Engineer: The target is a STAS domain-containing protein from Mitsuokella, or possibly one domain of it: MKYVFISDDTATVAVDGRYDLVRNVEVTKEIQDALGQGCRRIHIDLSKTTYIDSSVEWSWIRMYRRVGDTNFRLSGASGMVLDALRTAKFDKWIR

The starting design is a 68-residue minibinder: SESEEGLTEEERLNRMDAKAFRNFLKEVREEVKNAKSPEDALRILKLAAEMISMLIAELILELKQAEQ

The two are predicted to dock like this:
Amino acid sequence: MKYVFISDDTATVAVDGRYDLVRNVEVTKEIQDALGQGCRRIHIDLSKTTYIDSSVEWSWIRMYRRVGDTNFRLSGASGMVLDALRTAKFDKWIR
Amino acid sequence: SESEEGLTEEERLNRMDAKAFRNFLKEVREEVKNAKSPEDALRILKLAAEMISMLIAELILELKQAEQ
Repeated sequence: MKYVFISDDTATVAVDGRYDLVRNVEVTKEIQDALGQGCRRIHIDLSKTTYIDSSVEWSWIRMYRRVGDTNFRLSGASGMVLDALRTAKFDKWIR
Repeated sequence: SESEEGLTEEERLNRMDAKAFRNFLKEVREEVKNAKSPEDALRILKLAAEMISMLIAELILELKQAEQ
């Protein structure tokens, strides 16, 4: 896996730089694989991410619905990425 | 806007999901429109189709679970 790191039952996504449609295709495949291996939690670590697009926002809604409210979180967002999260009303997932 | 009275949390999530999907498609159309070449436009469309295919696969699994 290139973007997803498994520890305990948590799949952590970390994308350095642009988290765009190209990366999102690979991340989504890796998340599907991690969930198939028994991961029950998804953590999106945005500490090194400088840009996201609408495909990524849509994918996070899909992930949230699949694992449930208490099992999905975002962290580390800053600058334009944090602004995009607030516009999309994803604030409650920042924890 | 229409009243949200009587909407379940599932119905609200469905609306949020649909809005995000419409925004995704809007951005795909804009990137295709602004693509430097037909090859780049095709690349963008193939990536978008792959994301949608993964959604379809997820929905198929959900339907199989409902058939228990």

What does the site look like?

Analyst: It is mostly helical. The target offers nonpolar surface at Leu21, Val22, Val25, Trp58 and Phe90, positive charge at Lys29, Arg62 and Arg65, and a polar spot at Asp53 and Ser54. Two binder helices lie against it. All structures and binding effects here are model predictions, not experimental findings.

Engineer: The starting design is the current lead, and every swap is in the binder. What about I44G? Ile44, on helix 2, only grazes target Leu21.

Analyst: The variant is less likely to bind, by the model. Gly44 still grazes target Leu21, but binder Leu47 loses target Val22. Glycine may loosen the helix.

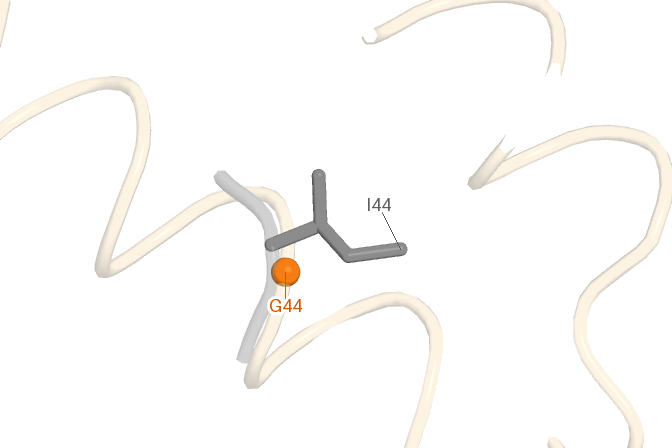
I44G, with no target residue near enough to draw; close-ups show old side chains in gray, new ones in orange and target residues in blue. Each close-up shows one of several predicted models, with close polar atoms joined by dashes; only those that persist from model to model count as bonds in the text.

Engineer: How about N23H with E50V? Asn23, on helix 1, brushes target Ser54. Glu50, on helix 2, rests on target Val25 and forms a salt bridge with Lys29.

Analyst: Predicted binding is about the same, so the current lead stays. The His23 backbone hydrogen-bonds to target Ser54, while Val50 keeps target Val25 and gives up the bridge. That bridge may be dispensable, or the swaps may offset each other.

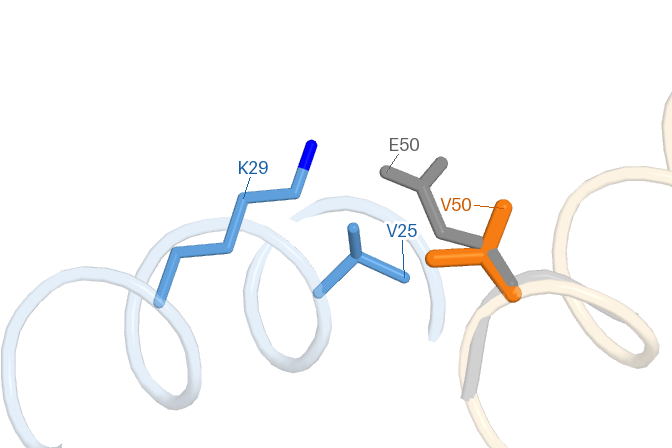
E50V beside target Val25 and Lys29.

Engineer: And F24D? Phe24, on helix 1, sits against target Leu21, Ser54, Ser55 and Trp58.

Analyst: That is computed to be highly unfavorable, and the model cannot place the binder with confidence. Aspartate probably fails to cover the surface the ring did, and burying its charge is costly.

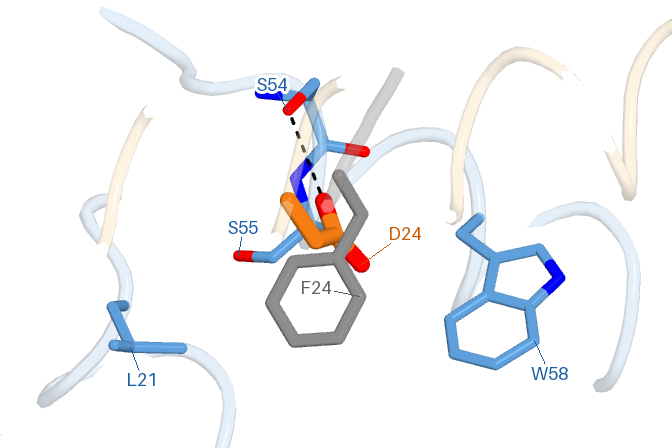
F24D with target Leu21, Ser54, Ser55 and Trp58.

Engineer: Take D17N with F21L, both on helix 1. Asp17 hydrogen-bonds to target Trp58, touches Ile61 and pairs with Arg62 and Arg65. Phe21 leans on target Trp58.

Analyst: Expect a much weaker binder. Asn17 keeps the hydrogen bond and target Ile61, but a neutral amide cannot form either salt bridge. Binder Leu21 still meets target Trp58. The lost charge is a plausible cause, though this pair cannot apportion the blame.

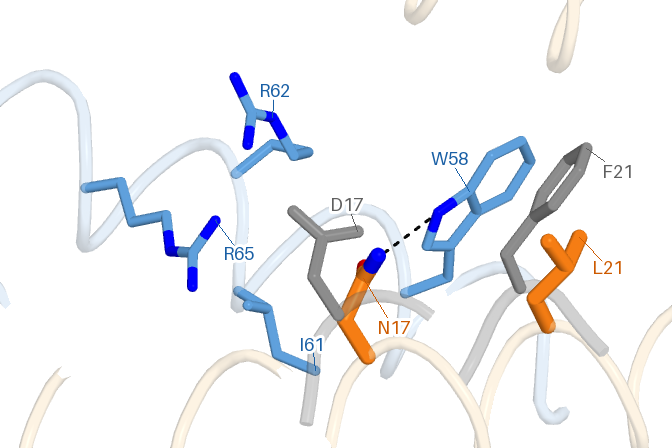
D17N and F21L near target Trp58, Ile61, Arg62 and Arg65.

Engineer: What happens with E10G and M51P? Glu10, on helix 1, pairs with target Arg65. Met51, on helix 2, lies across target Asn24, Val25 and Thr28.

Analyst: By the model, binding becomes far less likely, and no reliable pose emerges. Glycine removes a charge and proline breaks a helix's backbone hydrogen bonding, so either could contribute.

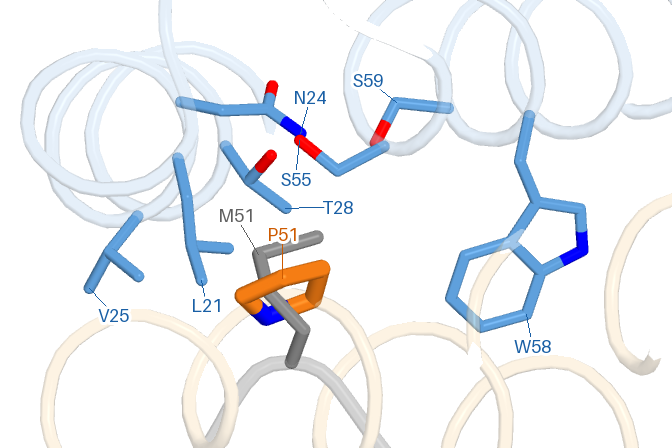
M51P, laid onto the earlier pose, with target residues including Asn24, Val25 and Thr28.

Engineer: Now E27N with M51Y. Glu27, on helix 1, contacts target Ser54 and hydrogen-bonds to its side chain and backbone, close to the like charge of Asp53. Met51 again starts on target Asn24, Val25 and Thr28.

Analyst: The pair is computed to be very unfavorable. Asn27 hardly reaches target Asp53 or Ser54. Tyr51 lies instead against target Leu21, Trp58 and Ser59, hydrogen-bonding to Ser59 and the Ser55 backbone. These new contacts apparently do not replace the old ones, though neither swap is isolated.

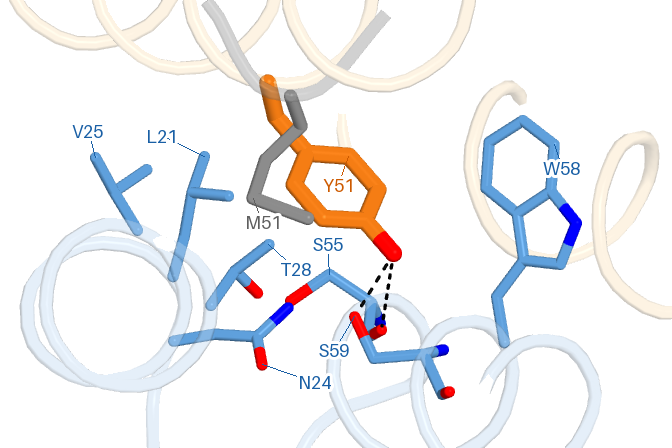
M51Y among target Leu21, Asn24, Val25, Thr28, Ser55, Trp58 and Ser59.

Engineer: What of M16E with F21A? On helix 1, Met16 touches target Phe90 and Phe21 touches target Trp58.

Analyst: This variant is expected to be a weaker binder. Glu16 trades target Phe90 for a salt bridge with Lys92, and Ala21 meets target Trp58 with only a methyl group. The lost nonpolar surface may outweigh the new bridge.

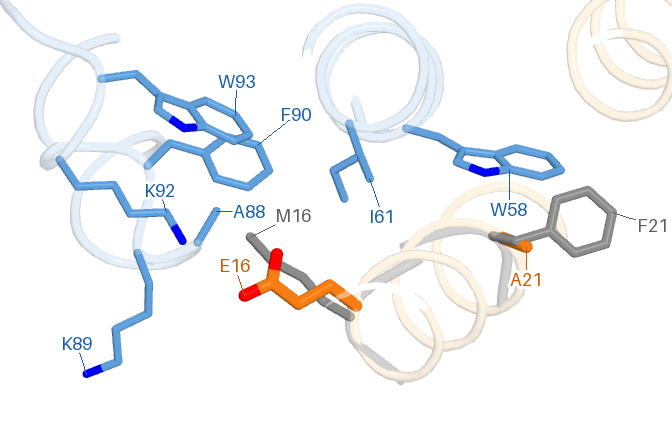
M16E and F21A near target Trp58, Phe90 and Lys92.

Engineer: And N14D? Asn14, on helix 1, hydrogen-bonds to target Arg65.

Analyst: The model finds it about as likely to bind, and the swap is not kept. Asp14 turns the hydrogen bond into a salt bridge. Binder Glu10 and Asp17 already pair with that arginine, so another acid may add little.

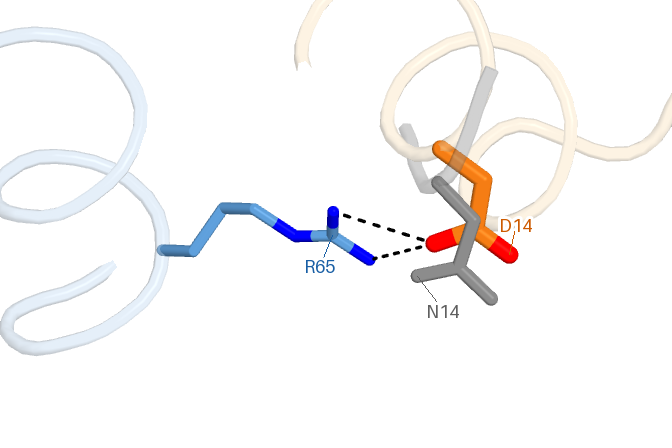
N14D beside target Arg65.

Engineer: How does M54H fare? Met54, on helix 2, rests on target Val25 and Thr28.

Analyst: It is computed to be roughly neutral, leaving the current lead in place. His54 keeps target Thr28 and loses Val25, which suggests some tolerance here.

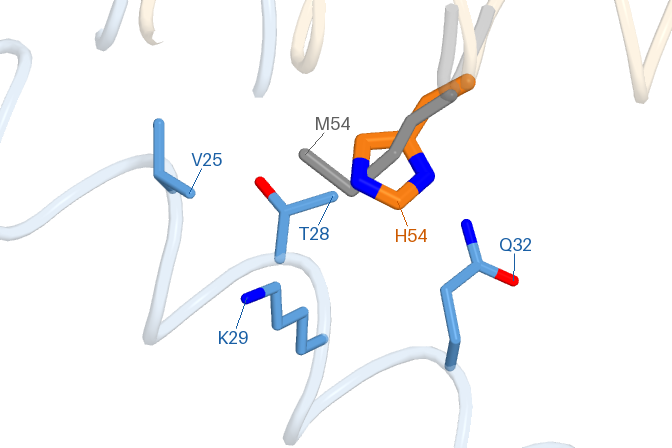
M54H with target Val25, Thr28, Lys29 and Gln32.

Engineer: Consider F24R with E58M. Phe24 covers target Leu21, Ser54, Ser55 and Trp58, and Glu58, on helix 2, pairs with target Arg62.

Analyst: A far weaker binder is expected, with no trustworthy placement on the target. Arginine puts a charge where the ring was, echoing F24D, but the removal of the binder's Glu58 could matter too.

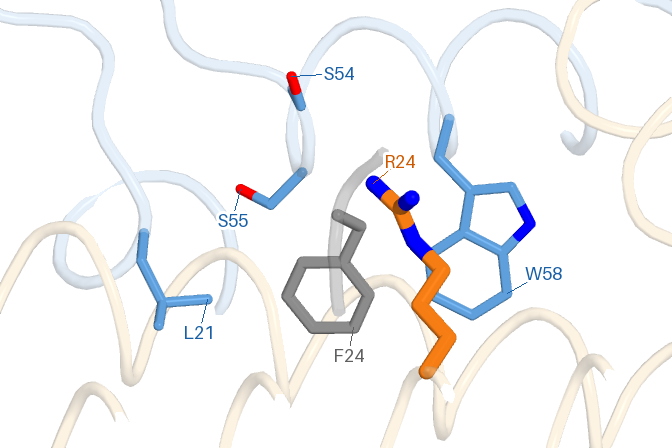
F24R, laid onto the earlier pose, with target Leu21, Ser54, Ser55 and Trp58.

Engineer: What about F24L, which puts leucine against those same four target residues?

Analyst: The variant is much less likely to bind, by the model. Leu24 retains only target Trp58, and binder Asp17 loses target Ile61 and Arg65. Being nonpolar seems insufficient; the position probably needs the ring's size and flat shape.

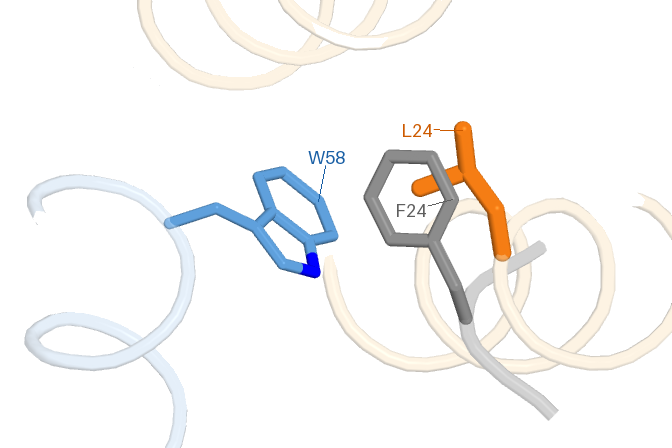
F24L beside target Trp58, with the old binder laid onto the new pose.

Engineer: Then F21I with L59F? Phe21 lies on target Trp58, and Leu59, on helix 2, skims target Arg62.

Analyst: Together they are computed to be strongly unfavorable. Both positions keep those contacts, but binder Asp17 loses its hydrogen bond to target Trp58 and its contact with Ile61. Either swap might alter how the helices sit.

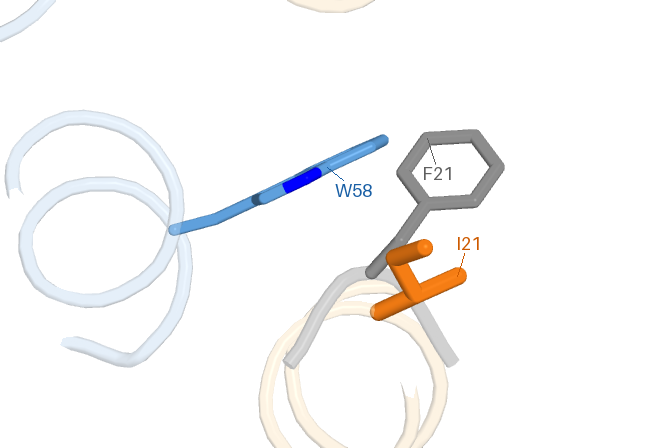
F21I beside target Trp58.

Engineer: What does F21L do alone to the binder's contact with target Trp58?

Analyst: It yields a weaker binder, the model predicts. Leucine still touches the tryptophan, but presumably fits it less well than an aromatic ring. The drop is smaller than with D17N included, which suggests that binder Asp17's charge also counts.

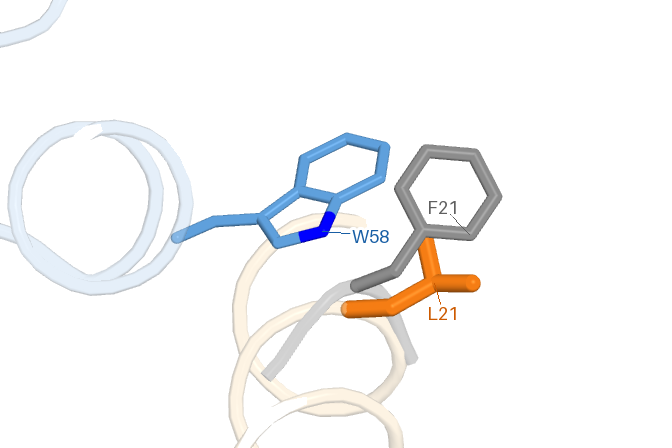
F21L beside target Trp58.

Engineer: And K26R? Lys26, on helix 1, makes no lasting contact with the target.

Analyst: The swap is computed to be favorable, and this variant becomes the current lead. Arg26 has no lasting contact either, and binder Glu62 loses its bridge to target Arg62. The contacts do not explain the gain.

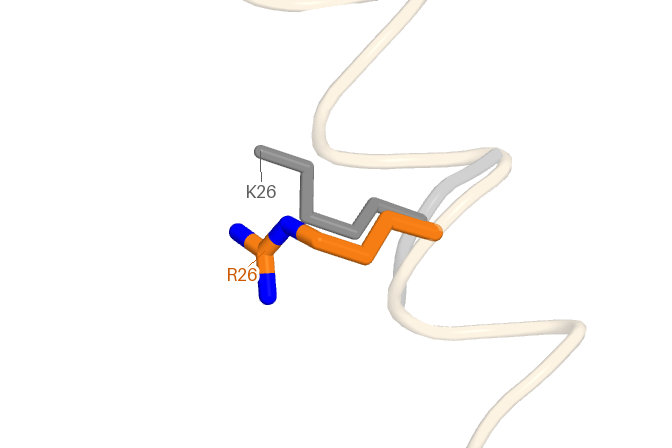
K26R, with no target residue near enough to draw.

Engineer: With Arg26 in place, what about F21V, again at the ring that touches target Trp58?

Analyst: By the model, it is far less likely to bind. Val21 still reaches target Trp58, and binder Leu13 and Met16 pick up target Trp93. Size alone seems insufficient to explain this, since the alanine variant suffers less. Valine and isoleucine branch next to the backbone, which may suit this helix poorly.

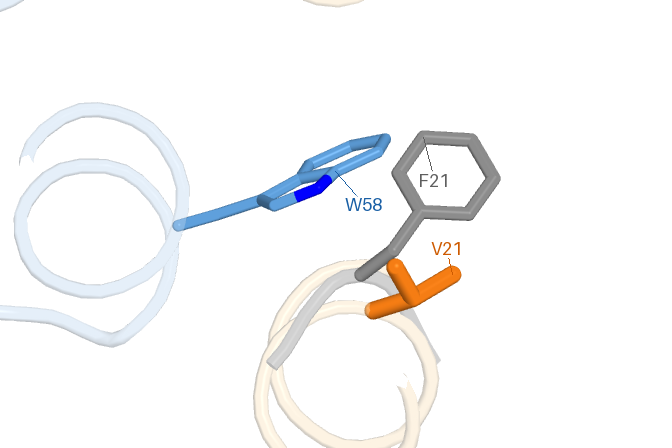
F21V beside target Trp58.

Engineer: How about E27K? Glu27 hydrogen-bonds to target Ser54 while sitting near negatively charged Asp53.

Analyst: The expectation is a weaker binder. Lys27 lies against target Asp53 without forming a salt bridge, and the position's hydrogen bonds to target Ser54 vanish, as they do with asparagine. Those bonds seem worth more than relief from the repulsion.

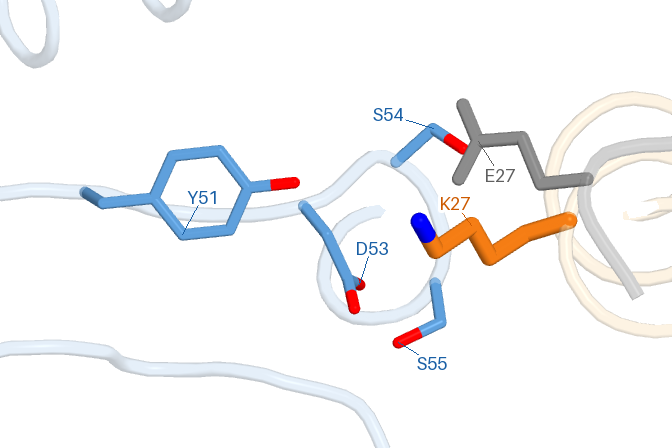
E27K with target Tyr51, Asp53, Ser54 and Ser55.

Engineer: What about L47A with L55M, on helix 2? Leu47 touches target Leu21 and Val22, and Leu55 touches target Trp58 and Arg62.

Analyst: This variant is more likely to bind, by the model, and takes over as the current lead. Ala47 keeps both contacts, and Met55 keeps both while adding target Ser59. Binder Met51 gains target Leu21, though binder Asp17 loses its bridge to target Arg65. A smaller residue and a more flexible one may let the helix settle better, but neither can be credited alone.

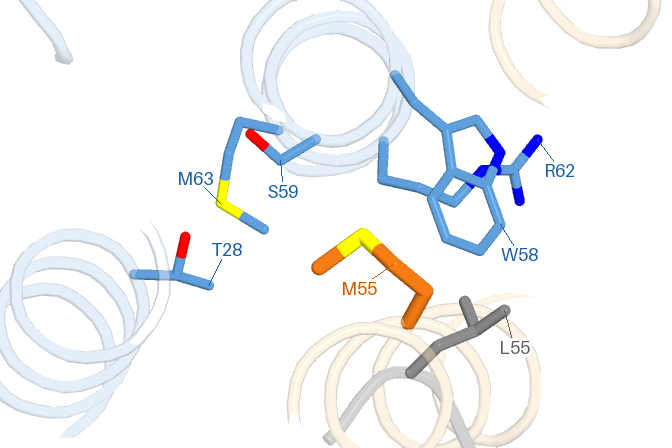
L55M among target Thr28, Trp58, Ser59, Arg62 and Met63.

Engineer: Which design comes out best overall?

Analyst: The one carrying K26R, L47A and L55M. It is expected to be a much stronger binder than the start, and its predicted interface is confident: SESEEGLTEEERLNRMDAKAFRNFLREVREEVKNAKSPEDALRILKAAAEMISMMIAELILELKQAEQ

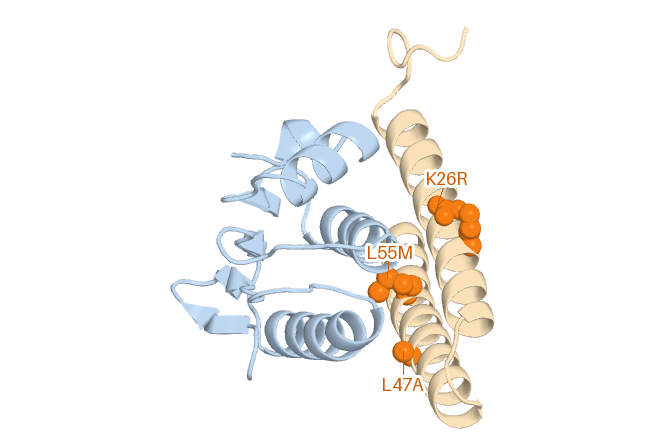
The final complex, with the target pale blue, the binder pale orange and side chains that differ from the start as orange spheres.

Engineer: So what does this target want from a binder?

Analyst: The predictions favor aromatic rings around target Trp58: binder Phe21, and Phe24, which also covers target Leu21, Ser54 and Ser55. They favor acids at binder position 17, facing target Arg62, and position 27, hydrogen-bonding to target Ser54. Binder Glu10, Glu58 and Glu62 also meet target arginines, though their individual worth is unknown.

On binder helix 2, the favored arrangement is a small Ala47 with flexible, nonpolar Met51 and Met55, spanning target Leu21, Val25 and Trp58. Arg26 is favored for reasons that remain unclear, while binder positions 14 and 54, and 23 with 50, accept the swaps tried.

The predictions argue against replacing either phenylalanine with an aliphatic residue, putting a charge at binder position 24, or reversing the charge at 27. Glycine or proline within the helices also looks risky, and a new salt bridge is no guarantee of better predicted binding.